Biochemist: The target is a type II toxin-antitoxin system VapC family toxin from Tetrasphaera.

Target sequence: MIVDTSALIAILLDESEGAKFSRLIEGDPAPKVSAGTYLETGIVFDARSGGLPGDLDTVLIDHGVSVVAMTAGHAALARAAYGWFGKGTGHPGRLNFGDCLSCALAIDASEPLLFTGEDFRHTDVRDARVEARPG

Starting binder: MSVDGYTPEERAAFAAKLREGREELLRLIAAAKASGGASPDQREIIRVLFEYYLRQLARLPDSGVDSSEVTRLAEEFLA

Folding the sequences together gives this model.
């Protein structure tokens, strides 16, 4: 499965779905996160935690999550996904810049995405919360 | 409107977006051919955009969008 910023933040801040997401990731044989998503998550978490870095990297190590480099193909997919589902495009989808990075990796890998919130609603993204078997 | 369906207005907007994507692909392929081919990165971008176009086309099976020309040209270019 591919892991979005929203799922990682839920784990890091111990939000209501965090424990469920942790179990879903642990049950996956090869969980992945885009390098762009890693950067975004780090920035968001560092800002909320008051600048105490390190917990993101620990969560990734403990869950066996691989950080995947962004290719030209991933960038093109992210740009196209924004054109179809992006915030302010007239489509009911609400993808922002960061969402498109997670979406692109999920499409390229043909894997479901683990996320929370409404941003991916009405998009073509496969939902890991429905497709994954809890571990 | 249901989560799994589109209104007539949404279907029309979707079909219009498919036509825009088709025309963009046709222009990209033509530009690549005119410049003597494409770099590996440019070929990857064209392949990915073509595959994503087909993915979106499949979500609107009664779209009325003729994709036969772009499909033929993309497959020939990427062969």
């Amino acid at each position: 499965m591919i892991v979005d910023t929203s799922a990682l933040i839920a784990i890091l801040l111990d939000e209501s779905e965090g424990a469920k997401f942790s179990r879903l990731i642990e049950g996956d044989p090869a969980p992945k996160v885009s390098a762009g998503t890693y950067l975004e998550t780090g920035i968001v978490f560092d800002a909320r935690s008051g600048g105490l870095p390190g917990d993101l990297d620990t969560v990734l190590i403990d869950h066996g999550v691989s950080v995947v480099a962004m290719t030209a193909g991933h960038a093109a997919l992210a740009r196209a996904a924004y054109g179809w589902f992006g915030k302010g495009t007239g489509h009911p989808g609400r993808l922002n810049f960061g969402d498109c990075l997670s979406c692109a990796l999920a499409i390229d890998a043909s894997e479901p995405l683990l996320f929370t919130g409404e941003d991916f609603r009405h998009t073509d993204v496969r939902d890991a919360r429905v497709e994954a078997r809890p571990g | 409107m249901s989560v799994d369906g589109y209104t007539p207005e949404e279907r029309a907007a979707f079909a219009a977006k498919l036509r825009e994507g088709r025309e963009e692909l046709l222009r990209l392929i033509a530009a690549a051919k005119a410049s003597g081919g494409a770099s590996p990165d440019q070929r990857e971008i064209i392949r990915v955009l073509f595959e994503y176009y087909l993915r979106q086309l499949a979500r609107l099976p009664d779209s009325g969008v003729d994709s036969s020309e772009v499909t033929r040209l993309a497959e020939e270019f990427l062969a």

Structural biologist: Every structure and outcome here is computed, and none has been confirmed by experiment.

Biochemist: Does serine in place of the binder's Tyr52 undermine what the starting design does well?

Structural biologist: Yes, it weakens predicted binding. On the second helix, the tyrosine lies against the target's Leu77, Ala80, Ala81, Trp84 and Ile107. Serine is probably too small and polar to cover that hydrophobic patch, and no reliable binding arrangement emerges.

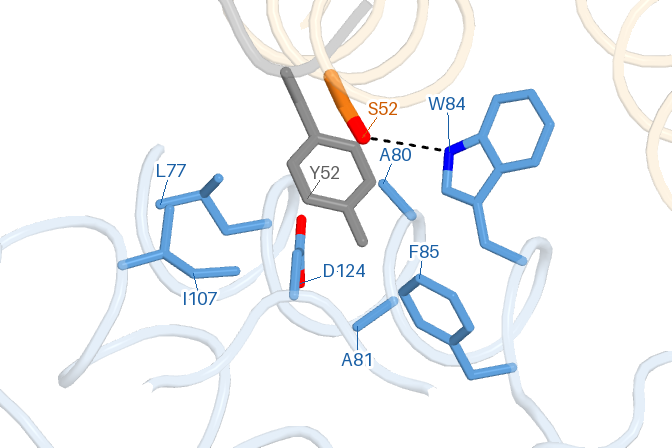
Serine in place of binder Tyr52 near target Leu77, Trp84 and Ile107, with the old side chain gray, the new one orange and target residues blue. Throughout, dashed lines are the polar contacts of just the one model drawn; some don't hold up in repeat predictions, and the text doesn't count them.

Biochemist: Is leucine in place of the binder's Phe14 predicted to strengthen or weaken binding?

Structural biologist: Neither; predicted binding stays about the same. Leucine preserves this first-helix contact with target Trp84 and also touches His91, to which binder Tyr6 now hydrogen bonds. An aromatic ring seems dispensable here, but with no clear gain, the parent sequence keeps phenylalanine.

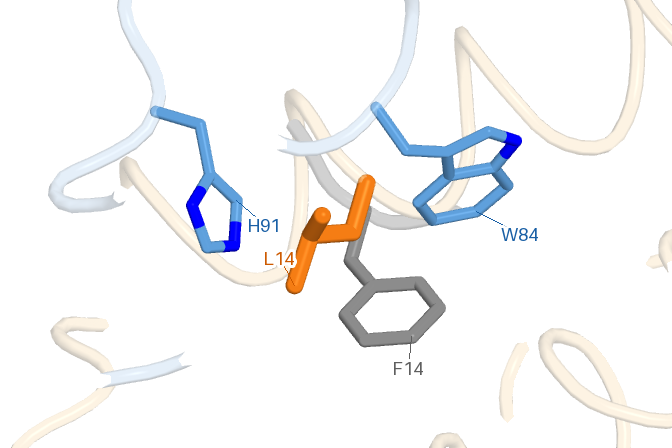
Leucine in place of binder Phe14, with target Trp84 and His91.

Biochemist: Can I order tryptophan in place of the binder's Tyr6, with threonine in place of Glu10, without worrying about losing binding?

Structural biologist: Yes, predicted binding improves. Neither old residue makes a steady contact. Tryptophan, in the N-terminal loop, rests against target His122 and hydrogen bonds to it, while threonine meets target Pro92. Binder Met1 also engages the target, though the second helix loses touch with target Ala72. The swaps share the credit, and both enter the parent sequence.

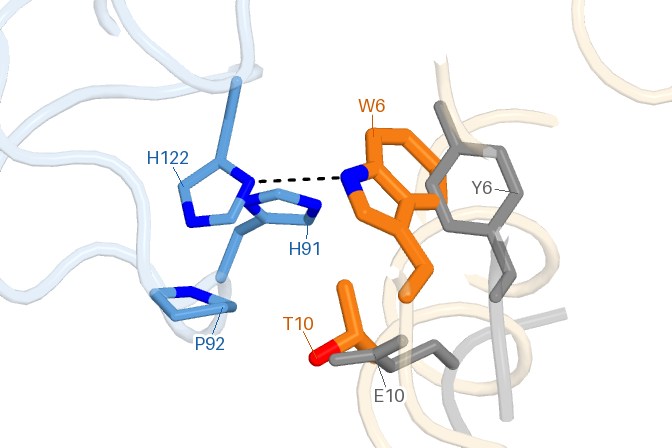
Tryptophan in place of binder Tyr6 and threonine in place of Glu10, with target His91, Pro92 and His122.

Biochemist: Does the binder gain or lose affinity with isoleucine in place of Phe14, tyrosine in place of Leu49 and asparagine in place of Gln56?

Structural biologist: It loses a great deal of predicted affinity and has no dependable placement. In the parent sequence, Phe14 and Gln56 both contact target Trp84 and Phe85, while Leu49 only grazes target Ala76 and Ala80. Asparagine may be too short for glutamine's hydrogen bond to target Asp124, but any of these swaps could be responsible.

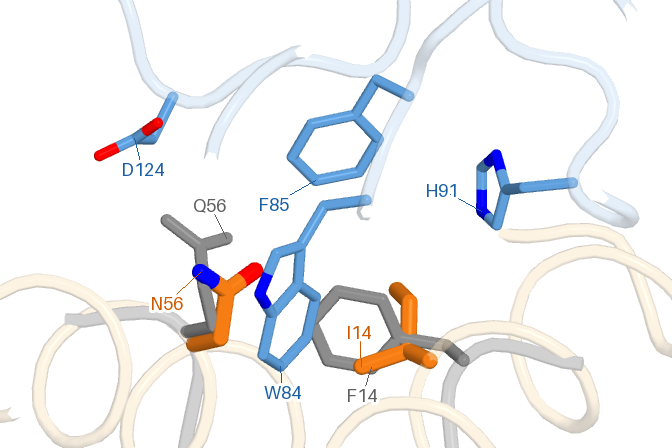
Asparagine in place of binder Gln56 and isoleucine in place of Phe14, overlaid on the parent complex near target Trp84, Phe85 and Asp124.

Biochemist: With arginine in place of Gln56, would the binder lose its grip?

Structural biologist: Yes, its modelled grip loosens. Arginine still lies against target Trp84 and Phe85 and forms a salt bridge with Asp124. The second helix regains target Ala72, but binder Met1 loses target Phe115, Arg121 and Thr123. A new charge pair apparently cannot make up for disturbing the N-terminus.

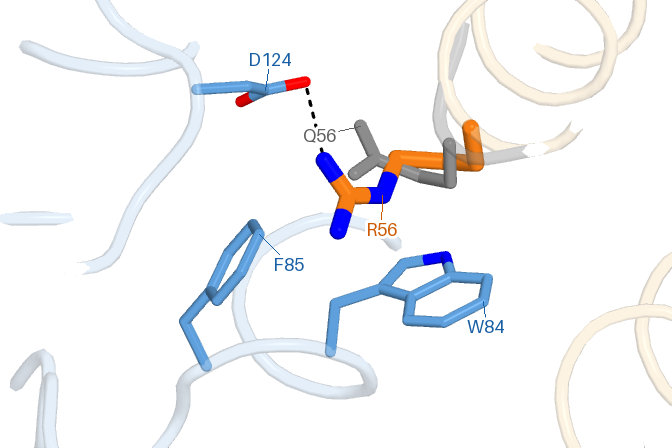
Arginine in place of binder Gln56, with target Trp84, Phe85 and Asp124.

Biochemist: Do asparagine in place of Met1, leucine in place of Thr10 and valine in place of Tyr52 undermine the parent sequence?

Structural biologist: Yes, predicted binding falls sharply, leaving no trustworthy complex. The swaps disturb Met1 against target Phe115, Phe120 and Arg121, Thr10 against target Pro92, and Tyr52 on the hydrophobic patch. Valine is nonpolar but may lack tyrosine's reach, although its effect is not isolated.

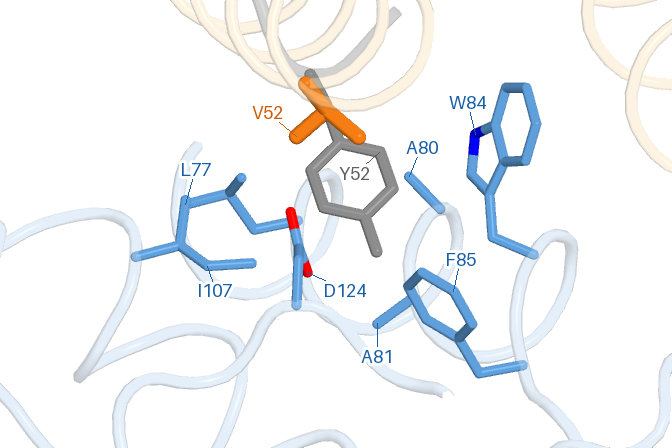
Valine in place of binder Tyr52, near target Leu77, Ala80 and Trp84.

Biochemist: Is tryptophan in place of the binder's Met1 predicted to strengthen or weaken binding?

Structural biologist: It is predicted to weaken it, and the binder's position becomes uncertain. Methionine tucks against target Phe115, Phe120 and Arg121 while its backbone hydrogen bonds to those of target Thr123 and Val125. A bulky, rigid ring may not fit in a way that preserves this pairing.

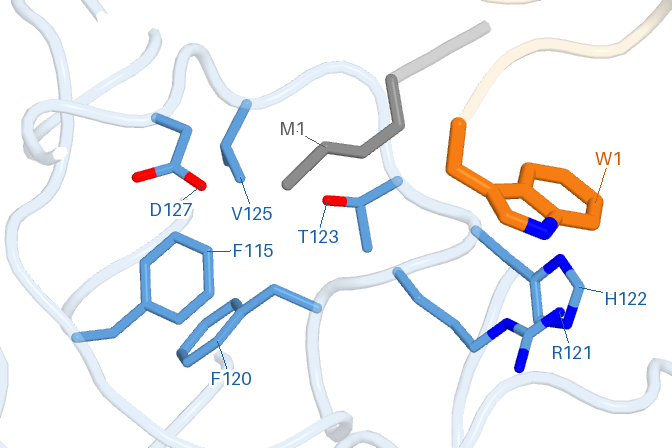
Tryptophan in place of binder Met1, overlaid on the parent complex near target Phe115, Phe120 and Arg121.

Biochemist: Can I safely order proline in place of the binder's Gln56, with tryptophan in place of Arg59?

Structural biologist: No, predicted binding drops steeply, with no convincing fit. Gln56 hydrogen bonds to target Asp124, and Arg59 to the backbone of target His122 and Thr123. Proline cannot replace glutamine's bond and tends to break helices, while tryptophan lacks arginine's spread of donors. Either could do the damage.

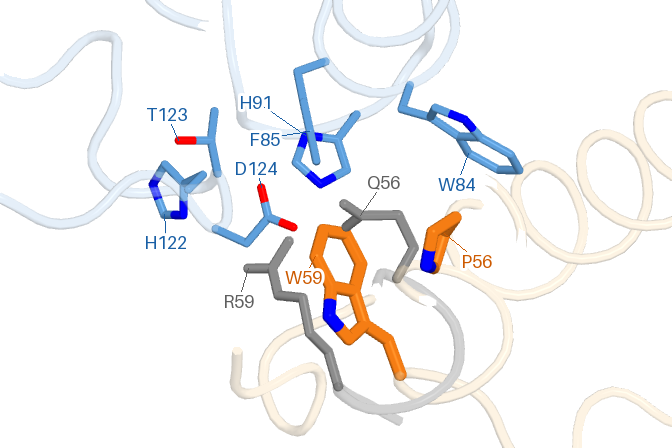
Tryptophan in place of binder Arg59 and proline in place of Gln56, near target His122, Thr123 and Asp124.

Biochemist: Does asparagine in place of the binder's Tyr52 gain or lose affinity?

Structural biologist: It loses predicted affinity, and the binder finds no clear seat. Like serine, asparagine offers a short polar group where the ring covered the target from Leu77 to Trp84, which suggests that this patch needs a broad nonpolar partner.

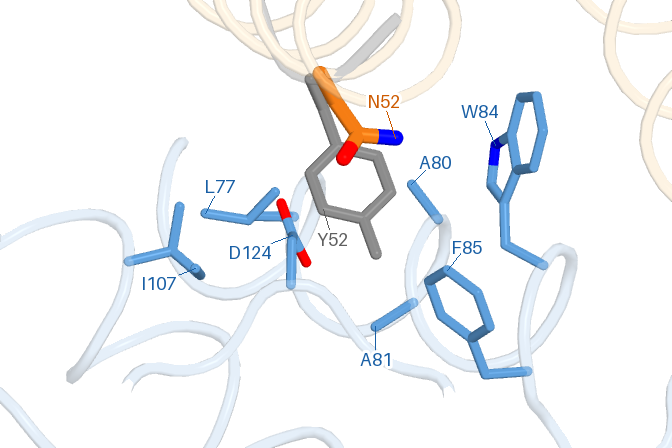
Asparagine in place of binder Tyr52, near target Leu77, Ala81 and Trp84.

Biochemist: Would the binder lose its grip with leucine in place of Met1, methionine in place of Leu18 and lysine in place of Arg59?

Structural biologist: Yes, the predicted grip loosens greatly, and no reliable complex forms. The swaps look conservative, but they alter Met1 near target Arg121, Leu18 on target Trp84, and Arg59. Lysine keeps the charge yet may not bridge the backbone of target His122 and Thr123. The blame cannot be divided.

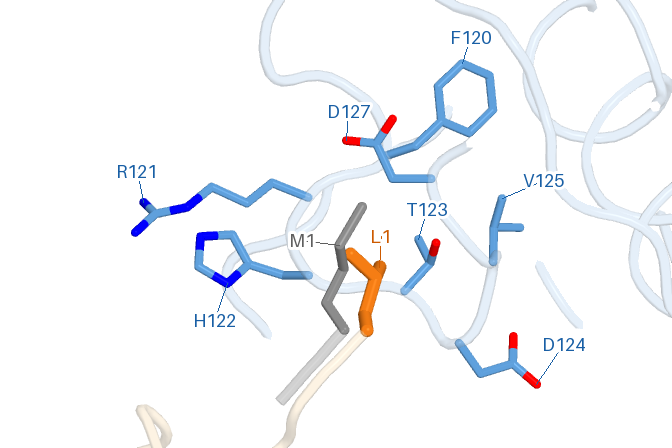
Leucine in place of binder Met1, near target Phe120, Arg121 and Thr123.

Biochemist: Do arginine in place of Lys17, glutamine in place of Gly21 and glutamine in place of Glu23 undermine the parent sequence?

Structural biologist: No, they build on it, improving predicted binding. Arginine keeps lysine's hydrogen bonds to the backbone of target Gly83 and Thr89, adding the Trp84 backbone and the Thr89 side chain. Gln21 reaches target Trp84, which glycine did not, while position 23 stays out of contact. Binder Thr10 trades target Pro92 for a hydrogen bond to His91. No swap is isolated, and all three are carried forward.

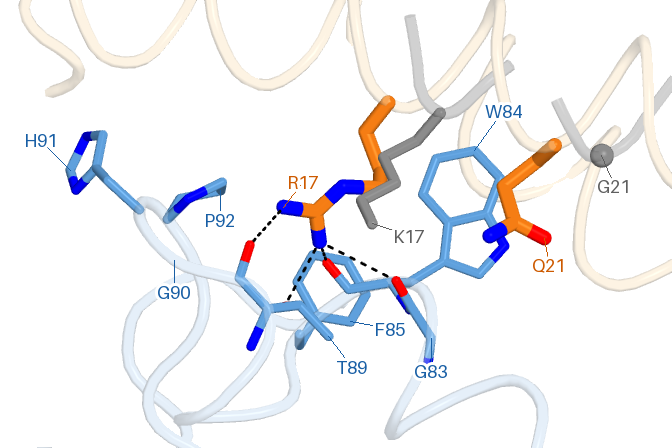
Arginine in place of binder Lys17 and glutamine in place of Gly21, with target Gly83, Trp84 and Thr89.

Biochemist: Is arginine in place of the binder's Ser35 predicted to strengthen or weaken binding?

Structural biologist: It is predicted to weaken it greatly. Neither residue steadily touches the target from this first-helix position, yet binder Thr10 and Ala13 lose target His91, and binder Met1 loses its backbone bond to target Val125. The contacts do not explain this distant effect.

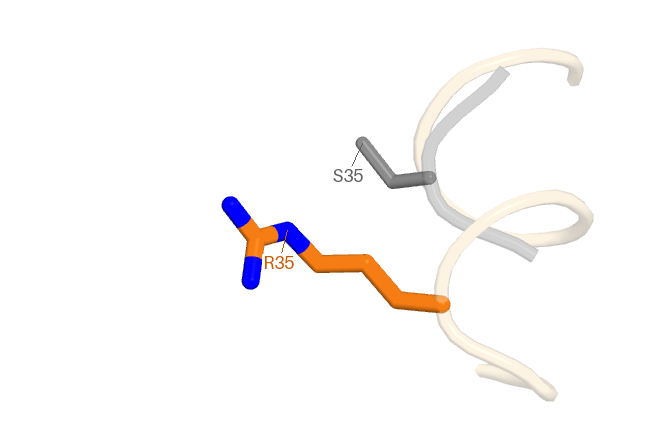
Arginine in place of binder Ser35, with no target residue close enough to show.

Biochemist: Can I order phenylalanine in place of the binder's Arg59 without risking binding?

Structural biologist: No, binding is expected to fall substantially. The ring still touches target Asp124 but cannot hydrogen bond to the backbone of target His122 and Thr123. The binder shifts, and its Trp6 and Thr10 lose their respective holds on target His122 and His91. Arginine's bonds seem to help position this whole end.

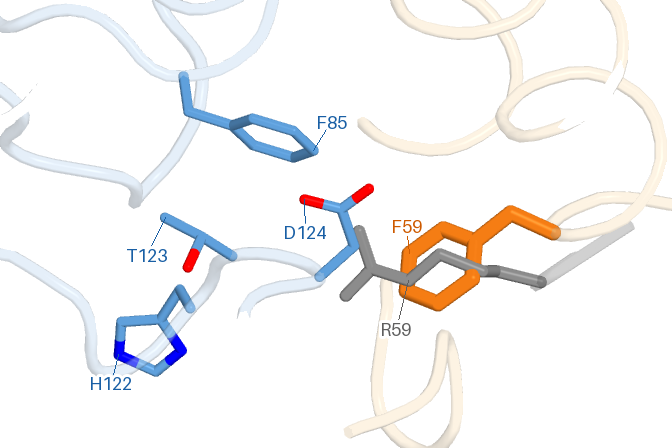
Phenylalanine in place of binder Arg59, with target His122, Thr123 and Asp124.

Biochemist: Does the binder gain or lose affinity with lysine in place of Arg17, arginine in place of Gln21 and asparagine in place of Arg59?

Structural biologist: It loses predicted affinity. Positions 17 and 21 still touch target Trp84, but lysine hydrogen bonds only to target Gly83. Asparagine bonds to target Asp124 instead of the neighboring backbone, and binder Met1 loses its pairing with target Thr123 and Val125. The thinner hydrogen-bond network plausibly explains the combined loss.

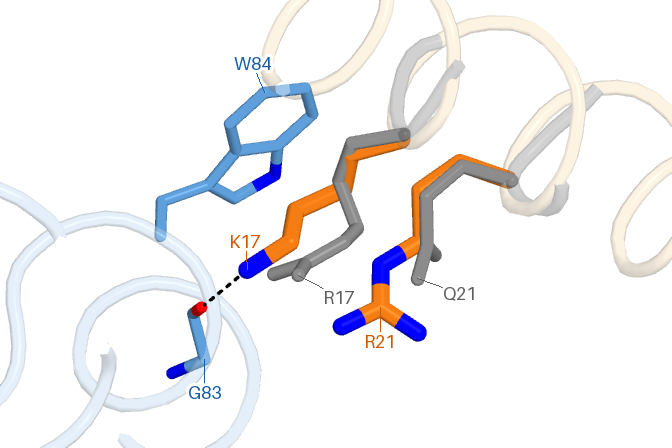
Lysine in place of binder Arg17 and arginine in place of Gln21, with the old binder overlaid on the new complex near target Gly83 and Trp84.

Biochemist: Would the binder lose its grip with tyrosine in place of Arg17 and histidine in place of both Tyr52 and Arg59?

Structural biologist: Yes, the modelled grip is far looser, with no credible placement. Both arginines donate hydrogen bonds to the target's backbone, which these rings probably cannot reproduce, and histidine is smaller and more polar than the tyrosine covering target Leu77 and Trp84. Each swap may contribute.

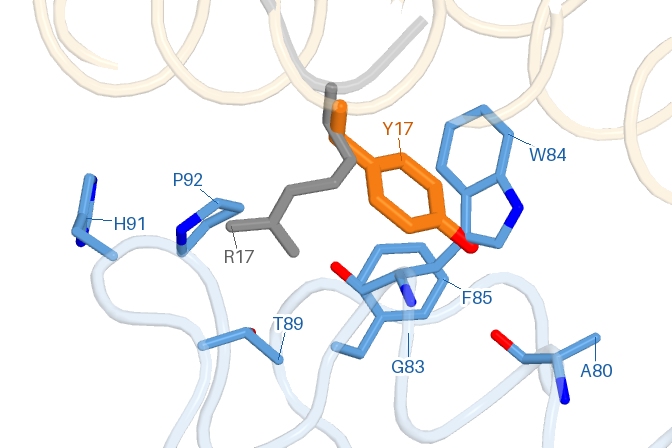
Tyrosine in place of binder Arg17, overlaid on the parent complex near target Gly83, Trp84 and Thr89.

Biochemist: Does alanine in place of Leu18 undermine the parent sequence?

Structural biologist: No, it improves predicted binding by a wide margin. Alanine still touches target Trp84, and binder Arg17 now also lies against target Thr89. That modest change hardly explains the gain, though a smaller, helix-friendly residue may let the first helix settle better around the tryptophan. Alanine joins the parent sequence.

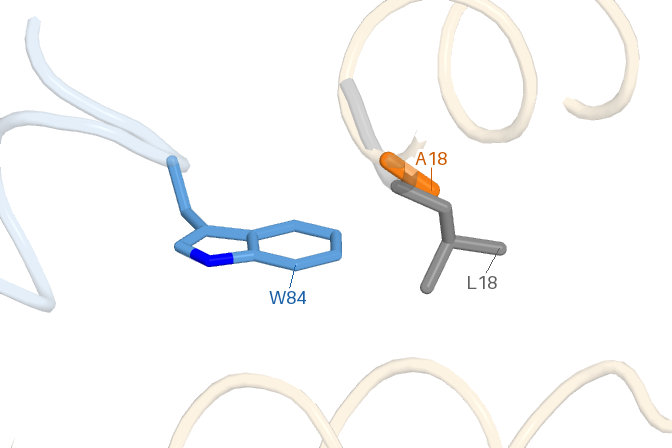
Alanine in place of binder Leu18, with target Trp84.

Biochemist: Are glutamine in place of the binder's Met1, leucine in place of Phe14 and asparagine in place of Arg55 predicted to strengthen or weaken binding?

Structural biologist: They are predicted to weaken it severely, leaving no well-defined complex. Arg55 lies against target Ile107 and forms a salt bridge with Asp124, which neutral asparagine cannot do. Glutamine may unsettle Met1's backbone pairing with the target. Leucine was tolerated alone in an earlier parent, so the other swaps are likelier causes.

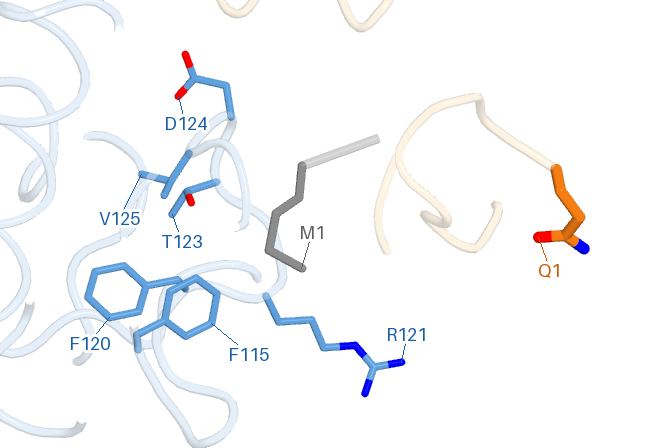
Glutamine in place of binder Met1, overlaid on the parent complex near target Arg121, Thr123 and Val125.

Biochemist: Can I safely order glutamate in place of the binder's Thr10, methionine in place of Gln21 and tyrosine in place of Gln56?

Structural biologist: No, predicted binding drops heavily, and the binder has no dependable position. Thr10, Gln21 and Gln56 hydrogen bond to target His91, Gly83 and Asp124, respectively. Methionine cannot stand in for that amide, and tyrosine may crowd target Trp84 and Phe85, but the effects are inseparable.

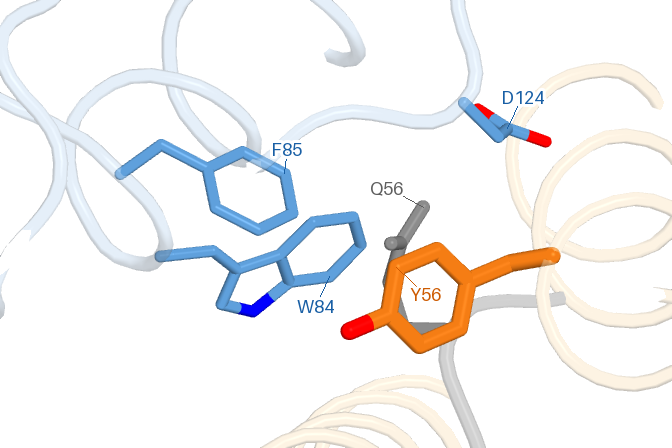
Tyrosine in place of binder Gln56, near target Trp84, Phe85 and Asp124.

Biochemist: Which design comes out best overall?

Structural biologist: The mutant carrying Trp6, Thr10, Arg17, Ala18, Gln21 and Gln23, which is predicted to bind far better than the start.

Final binder: MSVDGWTPETRAAFAARAREQRQELLRLIAAAKASGGASPDQREIIRVLFEYYLRQLARLPDSGVDSSEVTRLAEEFLA

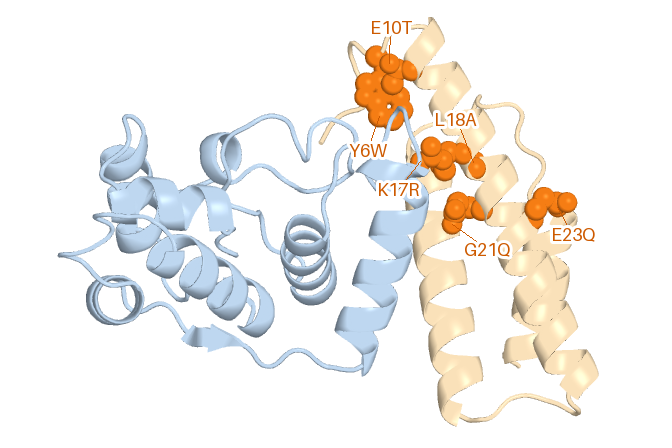
The final complex, with the target pale blue, the binder pale orange and side chains that differ from the start as orange spheres.

Biochemist: So what does this target want from a binder?

Structural biologist: The predictions favor surrounding target Trp84 and covering the hydrophobic patch beside it. On the binder, that means a large aromatic at 52, phenylalanine or leucine at 14, small alanine at 18 and glutamine at 56. They favor polar anchors too: Arg17 and Arg59 donating hydrogen bonds to the target's backbone, and Arg55 pairing with target Asp124. Binder Met1 pairs with the backbone from target Thr123 to Val125, while Trp6, Thr10 and Gln21 extend the interface, though their individual worth is unresolved.

The predictions argue against small polar residues at binder position 52, tryptophan at 1, phenylalanine at 59 and arginine at 56, despite its salt bridge. They also disfavor arginine at 35, even though that position sits outside the interface.